Target, biotin carboxyl carrier protein of acetyl-CoA carboxylase from an unclassified Candidatus Arthromitus (possibly a single domain): MISFKEIMELIDKINNSTLSLMEINYQDLYLKLDKESNRLDTGSVNQIAKTSVNNNVKDEVNKIEIPKNSLNEIKEEVSEENVEYITSPMVGTVYLSPAPGKQPYFSVGQSVSCGDTVCIVEAMKLMNEIESEFSGKVLEVLVKDSQMVEFGQKLFKIKKY

Starting design, a 63-residue minibinder: GIYLEIKLPESIIEKFKKFFEKLSKNGKVKVILEPFPGSSDNEEIQIILYYIYKTVKKLLKKQ

A model of the two together, with the target as the first chain:
């Protein structure tokens, strides 16, 4: 059974190596990454057999349409014009600065770009840099430095450009 | 292109769909997220998922 540490090392290696295919089963997670997919979903049979051909279409539609839960985003836009939230992707402790005694990544009123690091969430002794999902202006910081945060907890309020 | 298939706990699938949706906009990545029936979330799964998201994003930049 592959360990958590080994999984993290493997993911790092796929980025910097000639490996083209990685497939992992770990606890309640299945992950397959193919960097050179010309494999088409040949529709067949390899089949996990979960009605997967139709579900493959449904899954794509569901992904697009479960962004019907993206309609939730539209509803949020209606309630507060162009406001979005950066949320924590994991349980952990949030730090607003890159190191103790350093300035925070940003100040309220400052612009951030999609992909900028906005905070760190420490989980399982790993310092995870959280990147902004949006380009926009920081309207509000909803957490305090060193605060415990939960999965999906709102961290920052952003006005999207 | 890049193919990414993930089966993950249902309780976290909606949050991670938002991350991976952005990756597939350009058509360079095909992403399939499916719930893992009866599964439970934990901190390790959350870390792995966010890490793979960032890694695929980095791979796309190299393209």
């Amino acid at each position: 059974m592959i360990s958590f540490k080994e999984i993290m090392e493997l993911i790092d290696k796929i980025n910097n190596s000639t490996l083209s295919l990685m497939e992992i089963n770990y606890q309640d997670l299945y992950l397959k990454l193919d960097k050179e997919s010309n494999r088409l979903d040949t529709g067949s049979v390899n089949q996990i057999a979960k009605t997967s051909v139709n579900n493959n279409v449904k899954d794509e539609v569901n992904k697009i349409e479960i962004p019907k839960n993206s309609l939730n985003e539209i509803k949020e836009e209606v309630s507060e014009e162009n406001v979005e939230y950066i949320t924590s992707p994991m349980v952990g402790t949030v730090y607003l600065s890159p190191a103790p005694g350093k300035q925070p990544y940003f100040s309220v009123g400052q612009s951030v770009s999609c992909g900028d690091t906005v905070c760190i969430v420490e989980a399982m002794k790993l310092m995870n840099e959280i990147e902004s999902e949006f380009s926009g202006k920081v309207l509000e910081v909803l957490v305090k430095d060193s605060q415990m945060v939960e999965f999906g907890q709102k961290l920052f309020k952003i006005k999207k450009y | 292109g890049i193919y990414l298939e993930i089966k993950l706990p249902e309780s976290i699938i909606e949050k991670f769909k938002k991350f991976f949706e952005k990756l597939s906009k350009n058509g360079k990545v095909k992403v399939i997220l499916e719930p893992f029936p009866g599964s439970s979330d934990n901190e390790e799964i959350q870390i792995i998922l966010y890490y793979i998201y960032k890694t695929v994003k980095k791979l796309l930049k190299k393209q």

All structures and outcomes below were predicted computationally, and none was measured in the laboratory. In the starting model, the binder's first strand paired with the target strand spanning Tyr30 to Asp34. Its second helix lay between the target's N-terminal helix (Phe4, Met8, Ile11) and a surface including Met90, Met124 and Glu131, while its first helix reached target Pro89 and Phe151. Each mutant of the binder was compared with the template, the best design up to that point.

The Q46M/L59M mutant looked, in prediction, like neither a better nor a worse binder than the template, which was retained. Both positions lay in the second helix. Met46 packed on target Met90 and Phe151 as glutamine had, but could not donate the hydrogen bond to the target Val91 backbone. Leu59 had touched only target Lys35, whereas the longer Met59 also reached Ile14, Asn15 and Leu33. The gain and loss may have offset each other.

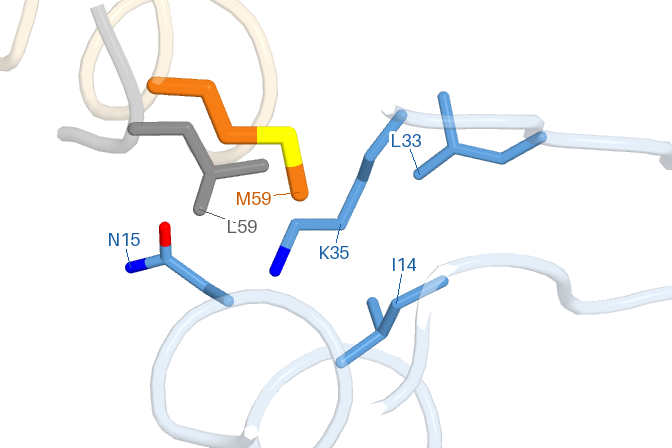
L59M beside target Ile14, Asn15, Leu33 and Lys35, with the old side chain gray, the new one orange and target residues blue. In every panel, a dashed line is a polar contact in that particular model; only those that persist from model to model count as bonds in the text.

F19L/L49D was annotated as strongly affinity-reducing in the model. Phe19, in the first helix, had packed on target Pro89 and Glu133, and Leu49, in the second, on target Leu29. The mutant could not be placed reliably on the target. A carboxylate against leucine is a plausible cause, although loss of the aromatic ring may also have mattered.

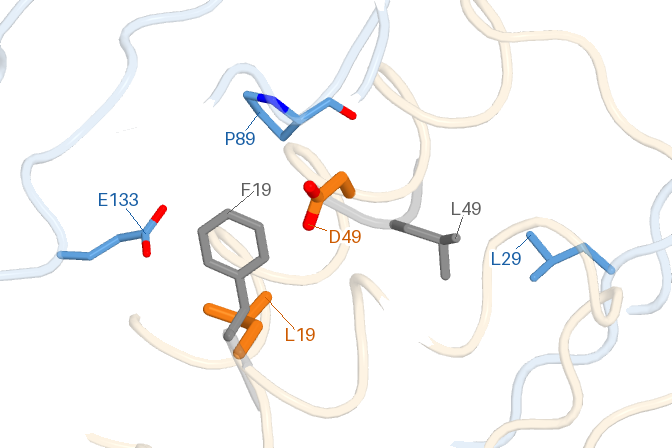
F19L/L49D laid onto the template's pose, with target Leu29, Pro89 and Glu133.

It seemed from the prediction that F16Y/Y51N bound more strongly than the template, and it became the new template. Tyr16, in the first helix, preserved the packing on target Phe151. In the second helix, Asn51 stayed against target Met8 and Ile11 but exchanged the tyrosine's hydrogen bond to target Asp12 for one to Asn128. A compact amide may have suited this partly polar spot. Binder loop residues Ser39 and Ser40 also gained hydrogen bonds to target Asp28.

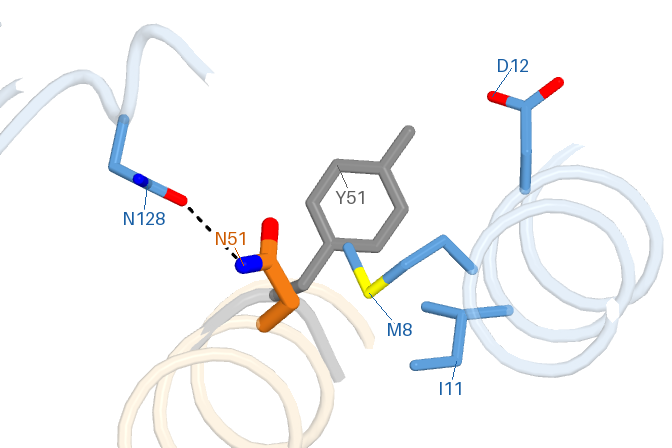
Y51N with target Met8, Ile11, Asp12 and Asn128.

Of the template and P9K/Y50K, the better predicted binder was the template, by a wide margin. Loop residue Pro9 had rested on target Asp28, whereas Lys9 found no stable partner. Tyr50, in the second helix, had packed on target Pro89, Met90 and Ile130 and hydrogen-bonded to the Glu131 backbone. Lys50 touched only target Pro89 and Phe151, and the binder shifted. A flexible, charged chain was probably a poor replacement for a ring that provided both nonpolar surface and a precisely placed hydroxyl.

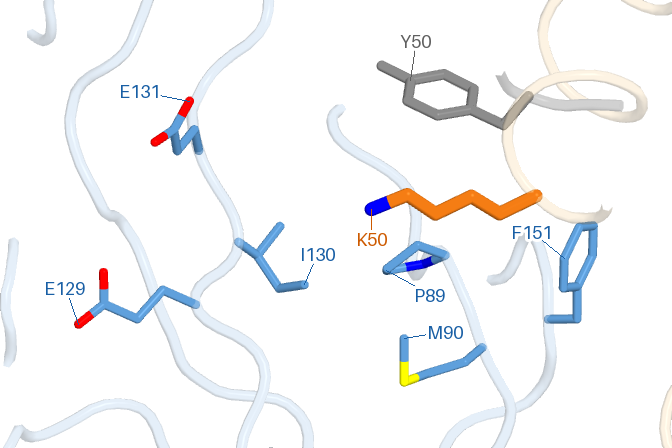
Y50K with target Pro89, Met90, Glu129, Ile130, Glu131 and Phe151.

With I2L/N42S in place, predicted binding rose, and both substitutions were carried forward. Leu2, just ahead of the first strand, kept the contact with target Lys35 and added target Leu33, extending the nonpolar packing along the paired strands. Ser42, in the loop before the second helix, hydrogen-bonded to target Gln27 as asparagine had. The improvement came even though binder Glu44 lost its hydrogen bonds to target Tyr26 and Gln27.

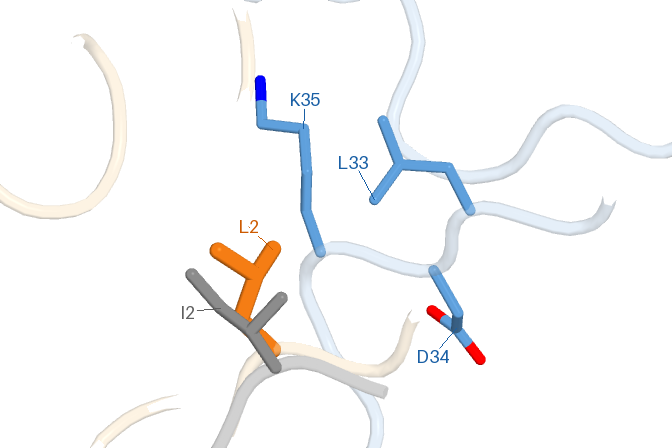
I2L with target Leu33, Asp34 and Lys35.

The modelled interface after S40T/T55H was plausibly less stable than the template's. Loop residue Ser40 had engaged target Asp28 through backbone and side chain, but Thr40 kept only the backbone hydrogen bond, and that of binder Ser39 disappeared. In the second helix, Thr55 had packed on target Asn15; His55 packed on Ile11, Asp12 and Ile14 and hydrogen-bonded to Asp12 and Asn15. These additions apparently failed to compensate for the loosened loop, or the bulkier ring carried its own cost.

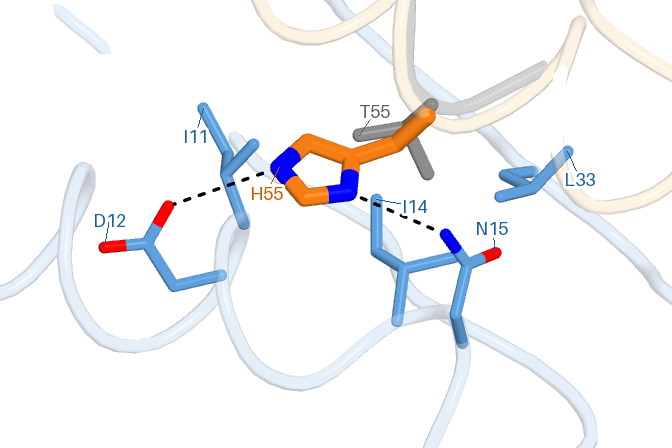
T55H with target Ile11, Asp12, Ile14, Asn15 and Leu33.

L4R/E43P looked like a much worse binder than the template in the model. Leu4, in the first strand, had packed on target Leu33, whereas Arg4 made no lasting contact. Pro43, at the start of the second helix, still touched target Met124 as glutamate had. The binder moved, and its first three residues lost contacts with target Ser37, Lys35 and Lys32, suggesting that a charge at position 4 had unsettled the strand pairing.

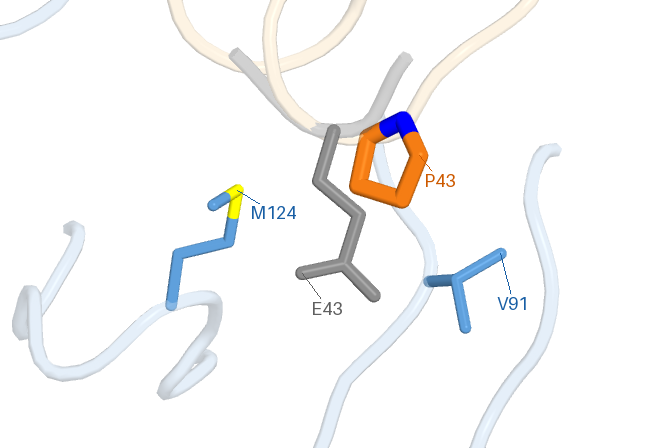
E43P with target Val91 and Met124.

The computed annotation for E5I/L8Y was strongly affinity-reducing. In the first strand, Ile5 preserved the packing on target Tyr30 and the backbone pairing with Lys32, and added packing on that lysine, which binder Tyr3 lost. Tyr8 sat on target Leu29 as leucine had. These modest contact changes did not explain so large a decline.

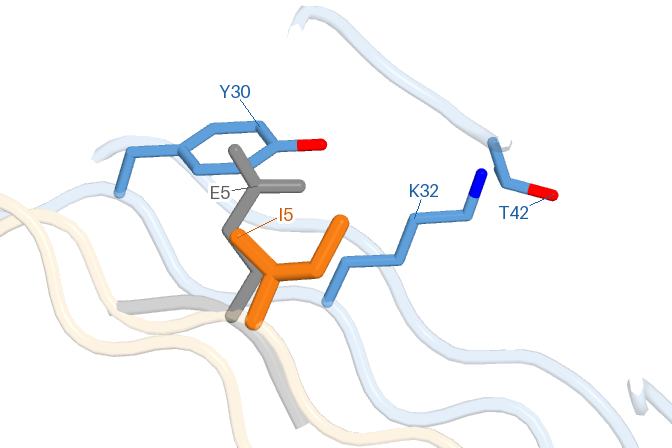
E5I with target Tyr30, Lys32 and Thr42.

S42V/Y50M appeared in prediction to bind far less strongly than the template. Valine, lacking a polar group, gave up the hydrogen bond from position 42 to target Gln27. Met50 packed on target Pro89, Met90 and Phe151 but lost Ile130 and the bond to the Glu131 backbone. Lysine had forfeited the same two contacts, so hydrophobicity alone may not have been enough to replace Tyr50, although neither substitution was examined singly.

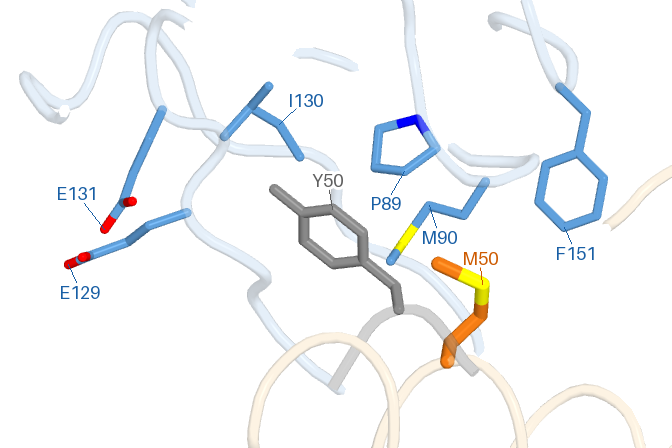
Y50M with target Pro89, Met90, Glu129, Ile130, Glu131 and Phe151.

Between L4D/S40Y and the template, the prediction heavily favored the template. Asp4 abandoned target Leu33, and the large Tyr40 only grazed target Asp28, where serine had been hydrogen-bonded. The binder shifted and lost contacts at its N-terminus, while its Lys30 paired with the target Asp34 backbone. Charges of both signs at position 4 had now accompanied displacement, consistent with a need for a hydrophobic side chain there.

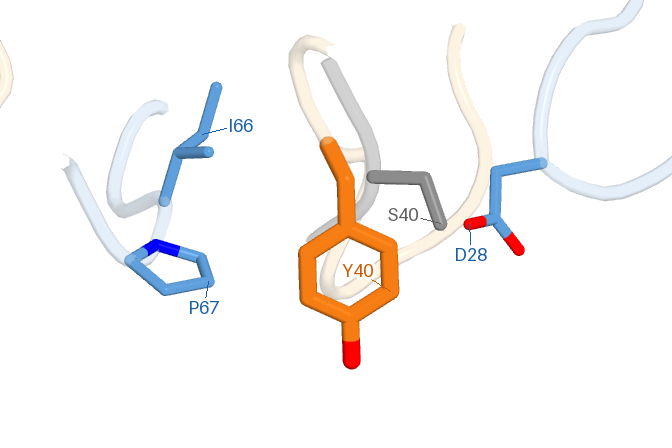
S40Y with target Asp28, Ile66 and Pro67, the template laid onto the mutant's pose.

With E44Q/I48V, predicted binding stayed level and the template was unchanged. In the second helix, Gln44 packed on target Phe4, Tyr26 and Met124 just as glutamate had, suggesting that the charge was dispensable. The shorter Val48 retained target Phe4 and Ile7 but no longer reached Tyr26 or Leu29, with no evident net penalty.

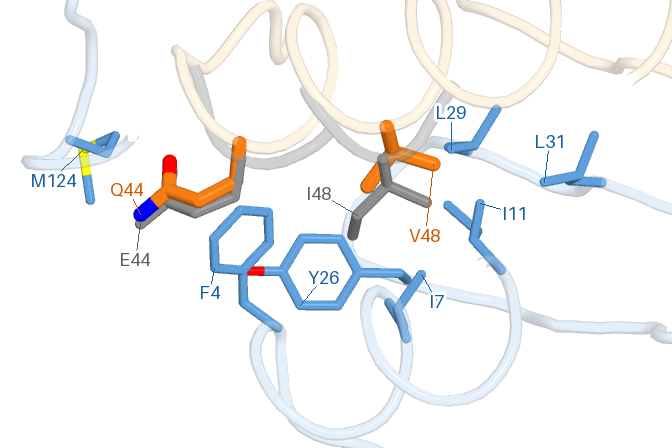
E44Q/I48V with target Phe4, Ile7, Ile11, Tyr26, Leu29, Leu31 and Met124.

After K18Q/K30N, the modelled interface was plausibly as stable as before, and the template was kept. Position 18, in the first helix, had no consistent target contact as either residue. Lys30, in the second strand, had only brushed target Asp41, Thr42 and Gly43, and Asn30 had no regular partner. Both lysines were probably too peripheral for their charges to matter much.

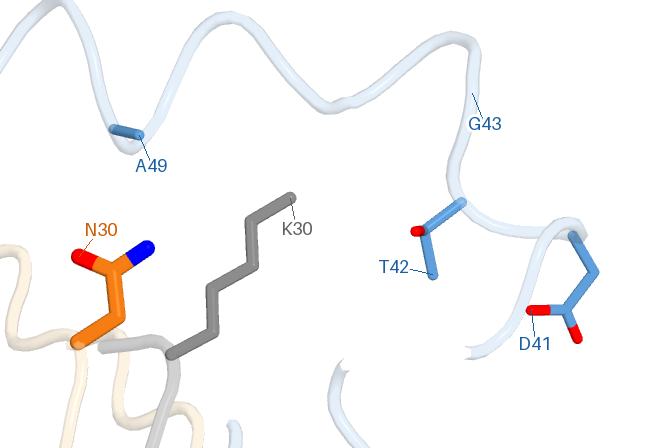
K30N with target Asp41, Thr42, Gly43 and Ala49.

K57E/L59I was predicted to be a much poorer binder than the template. Lys57, in the second helix, had formed salt bridges with target Glu131 and Glu133; Glu57 removed both and put a negative charge near Glu131. Binder Tyr50 also moved its hydrogen bond from the target Glu131 backbone to that of Glu129. Ile59 packed on target Lys35 as leucine had, making the charge reversal the likelier cause.

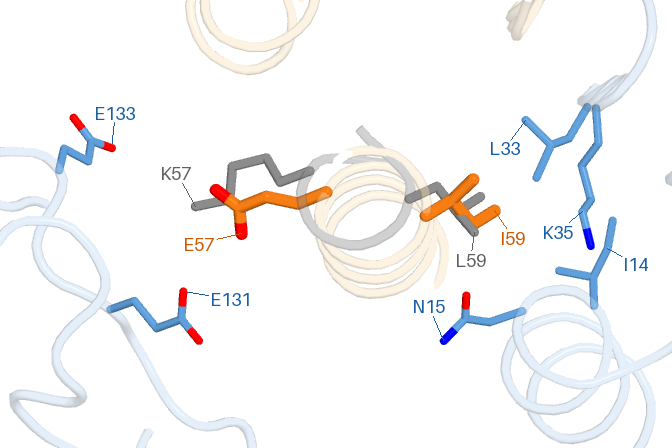
K57E/L59I with target Ile14, Asn15, Leu33, Lys35, Glu131 and Glu133.

E44I/V56K was classed by the prediction as strongly affinity-reducing. Glu44 had packed on target Phe4, Tyr26 and Met124, and Val56, farther along the second helix, on target Leu33. The mutant yielded no dependable bound arrangement. Lysine may have brought an unpaired charge against Leu33, or branched isoleucine may have fitted poorly where glutamate and glutamine had both been accommodated.

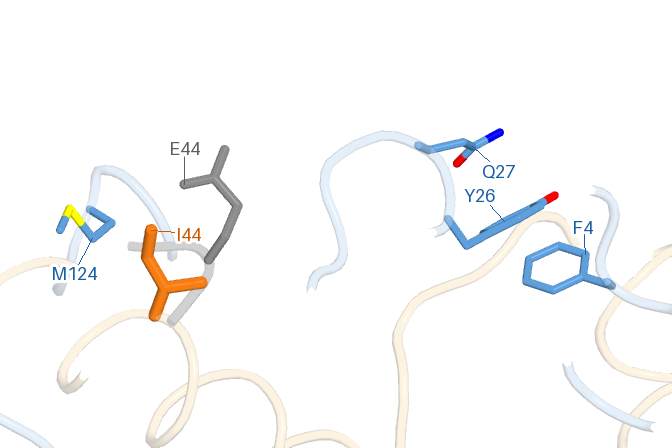
E44I with target Phe4, Tyr26, Gln27 and Met124.

It seemed that E43N/I45M bound more strongly than the template in the model, and it was adopted in its place. At the start of the second helix, Asn43 kept the packing on target Met124 and added a hydrogen bond to the target Val91 backbone, plausibly because an amide can donate where a carboxylate cannot. Met45 touched target Gln27 and Leu29, as isoleucine had. The new bond was the most visible gain, though its contribution was not isolated.

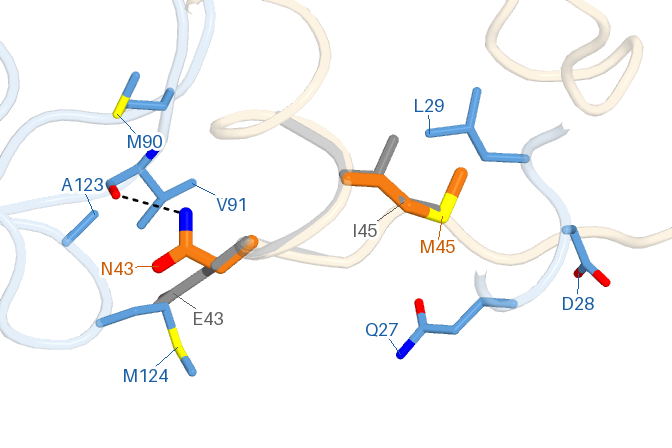
E43N/I45M with target Gln27, Asp28, Leu29, Met90, Val91, Ala123 and Met124, the previous template laid onto the mutant's pose.

Of Y16F/F19Y and the template, the template was the better predicted binder. The restored Phe16 still packed on target Phe151, but Tyr19 made only glancing contact with target Thr87, Pro89 and Glu133, where phenylalanine had packed on Pro89. Binder Leu8 and Met45 also lost target Leu29. The hydroxyl at position 19 may have disturbed the ring's seating, or the reversion may have undone part of the earlier F16Y/Y51N gain.

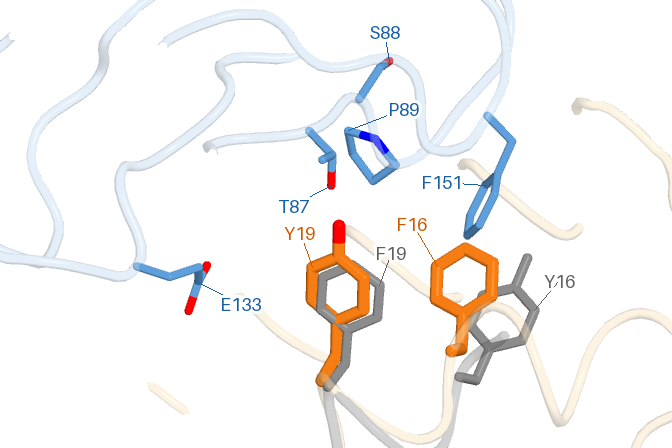
Y16F/F19Y with target Thr87, Ser88, Pro89, Glu133 and Phe151.

With Q46M/K57R in place, predicted binding fell sharply. Met46 again packed on target Met90 and Phe151 without bonding to the Val91 backbone, while Arg57 preserved the salt bridges to target Glu131 and Glu133. Because Q46M had been tolerated alongside L59M in the starting design, the missing bond alone was an insufficient explanation. Arginine's bulk or the altered background may have mattered, but the contacts did not resolve this.

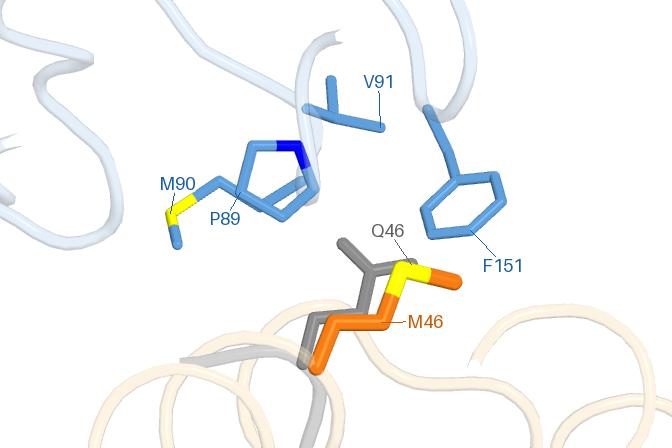
Q46M with target Pro89, Met90, Val91 and Phe151.

The modelled interface after K30L/I52L was plausibly about as stable as the template's, and neither substitution was kept. Leu30 picked up target Leu40 and Val45, where lysine had lacked a stable partner. In the second helix, Leu52 retained target Leu31 but lost the contact that isoleucine had made with target Ile11. New peripheral packing may have balanced a slightly looser center.

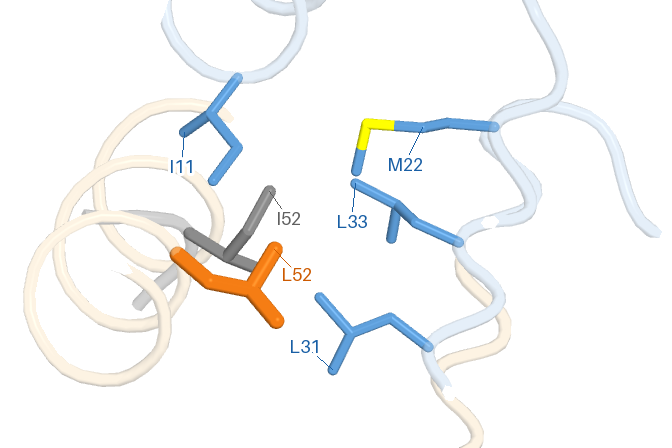
I52L with target Ile11, Met22, Leu31 and Leu33.

K54Y/K62S looked, in prediction, like a far worse binder than the template. In the second helix, Lys54 had hydrogen-bonded to the target Glu129 backbone and lain against Glu131. Tyr54 still touched Glu131 but bonded to the Glu129 side chain, and binder Tyr50 and Asn43 lost their bonds to the target Glu131 and Val91 backbones. Ser62 gave up only a marginal contact with target Asn15. Exchanging a cation for a bulky ring beside these glutamates was therefore the more probable cause.

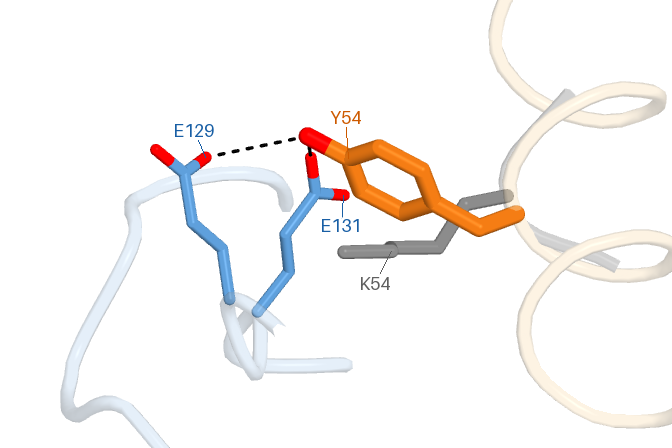
K54Y with target Glu129 and Glu131.

The best design overall combined F16Y/Y51N, I2L/N42S and E43N/I45M. It was predicted to bind far better than the starting design, with a confidently modelled interface.

Final design: GLYLEIKLPESIIEKYKKFFEKLSKNGKVKVILEPFPGSSDSNEMQIILYNIYKTVKKLLKKQ

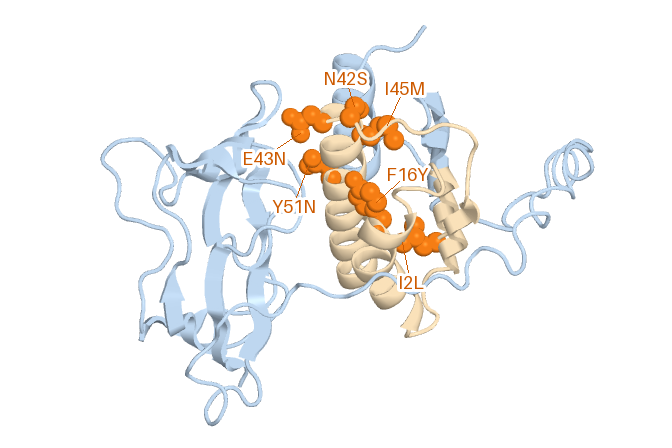
The final complex, with the target pale blue, the binder pale orange and side chains that differ from the starting design as orange spheres.

Because substitutions came in pairs, preferences at single positions remained inferences. The predictions favored a binder strand paired with target Tyr30 to Asp34, with Leu2, Leu4 and Val56 covering target Leu33 and Leu8 and Leu49 against target Leu29. Nonpolar residues at binder positions 47, 48 and 52 met the target's N-terminal helix, and conservative changes at 48 and 52 were tolerated. Binder Tyr16 and Phe19 supplied rings for target Phe151 and Pro89, and Tyr50 combined packing with a hydrogen bond to the target Glu131 backbone.

Around this core, the predictions favored small polar binder residues: Ser40 for target Asp28, Ser42 for Gln27, Asn43 for the Val91 backbone and Asn51 for Asn128. They also favored lysines at binder positions 54 and 57, facing target Glu129, Glu131 and Glu133. They disfavored mutants that placed charges at binder positions 4, 49 or 56, enlarged Ser40, replaced Phe19 or Tyr50, or exchanged Lys54 or Lys57, even when arginine preserved the charge at 57.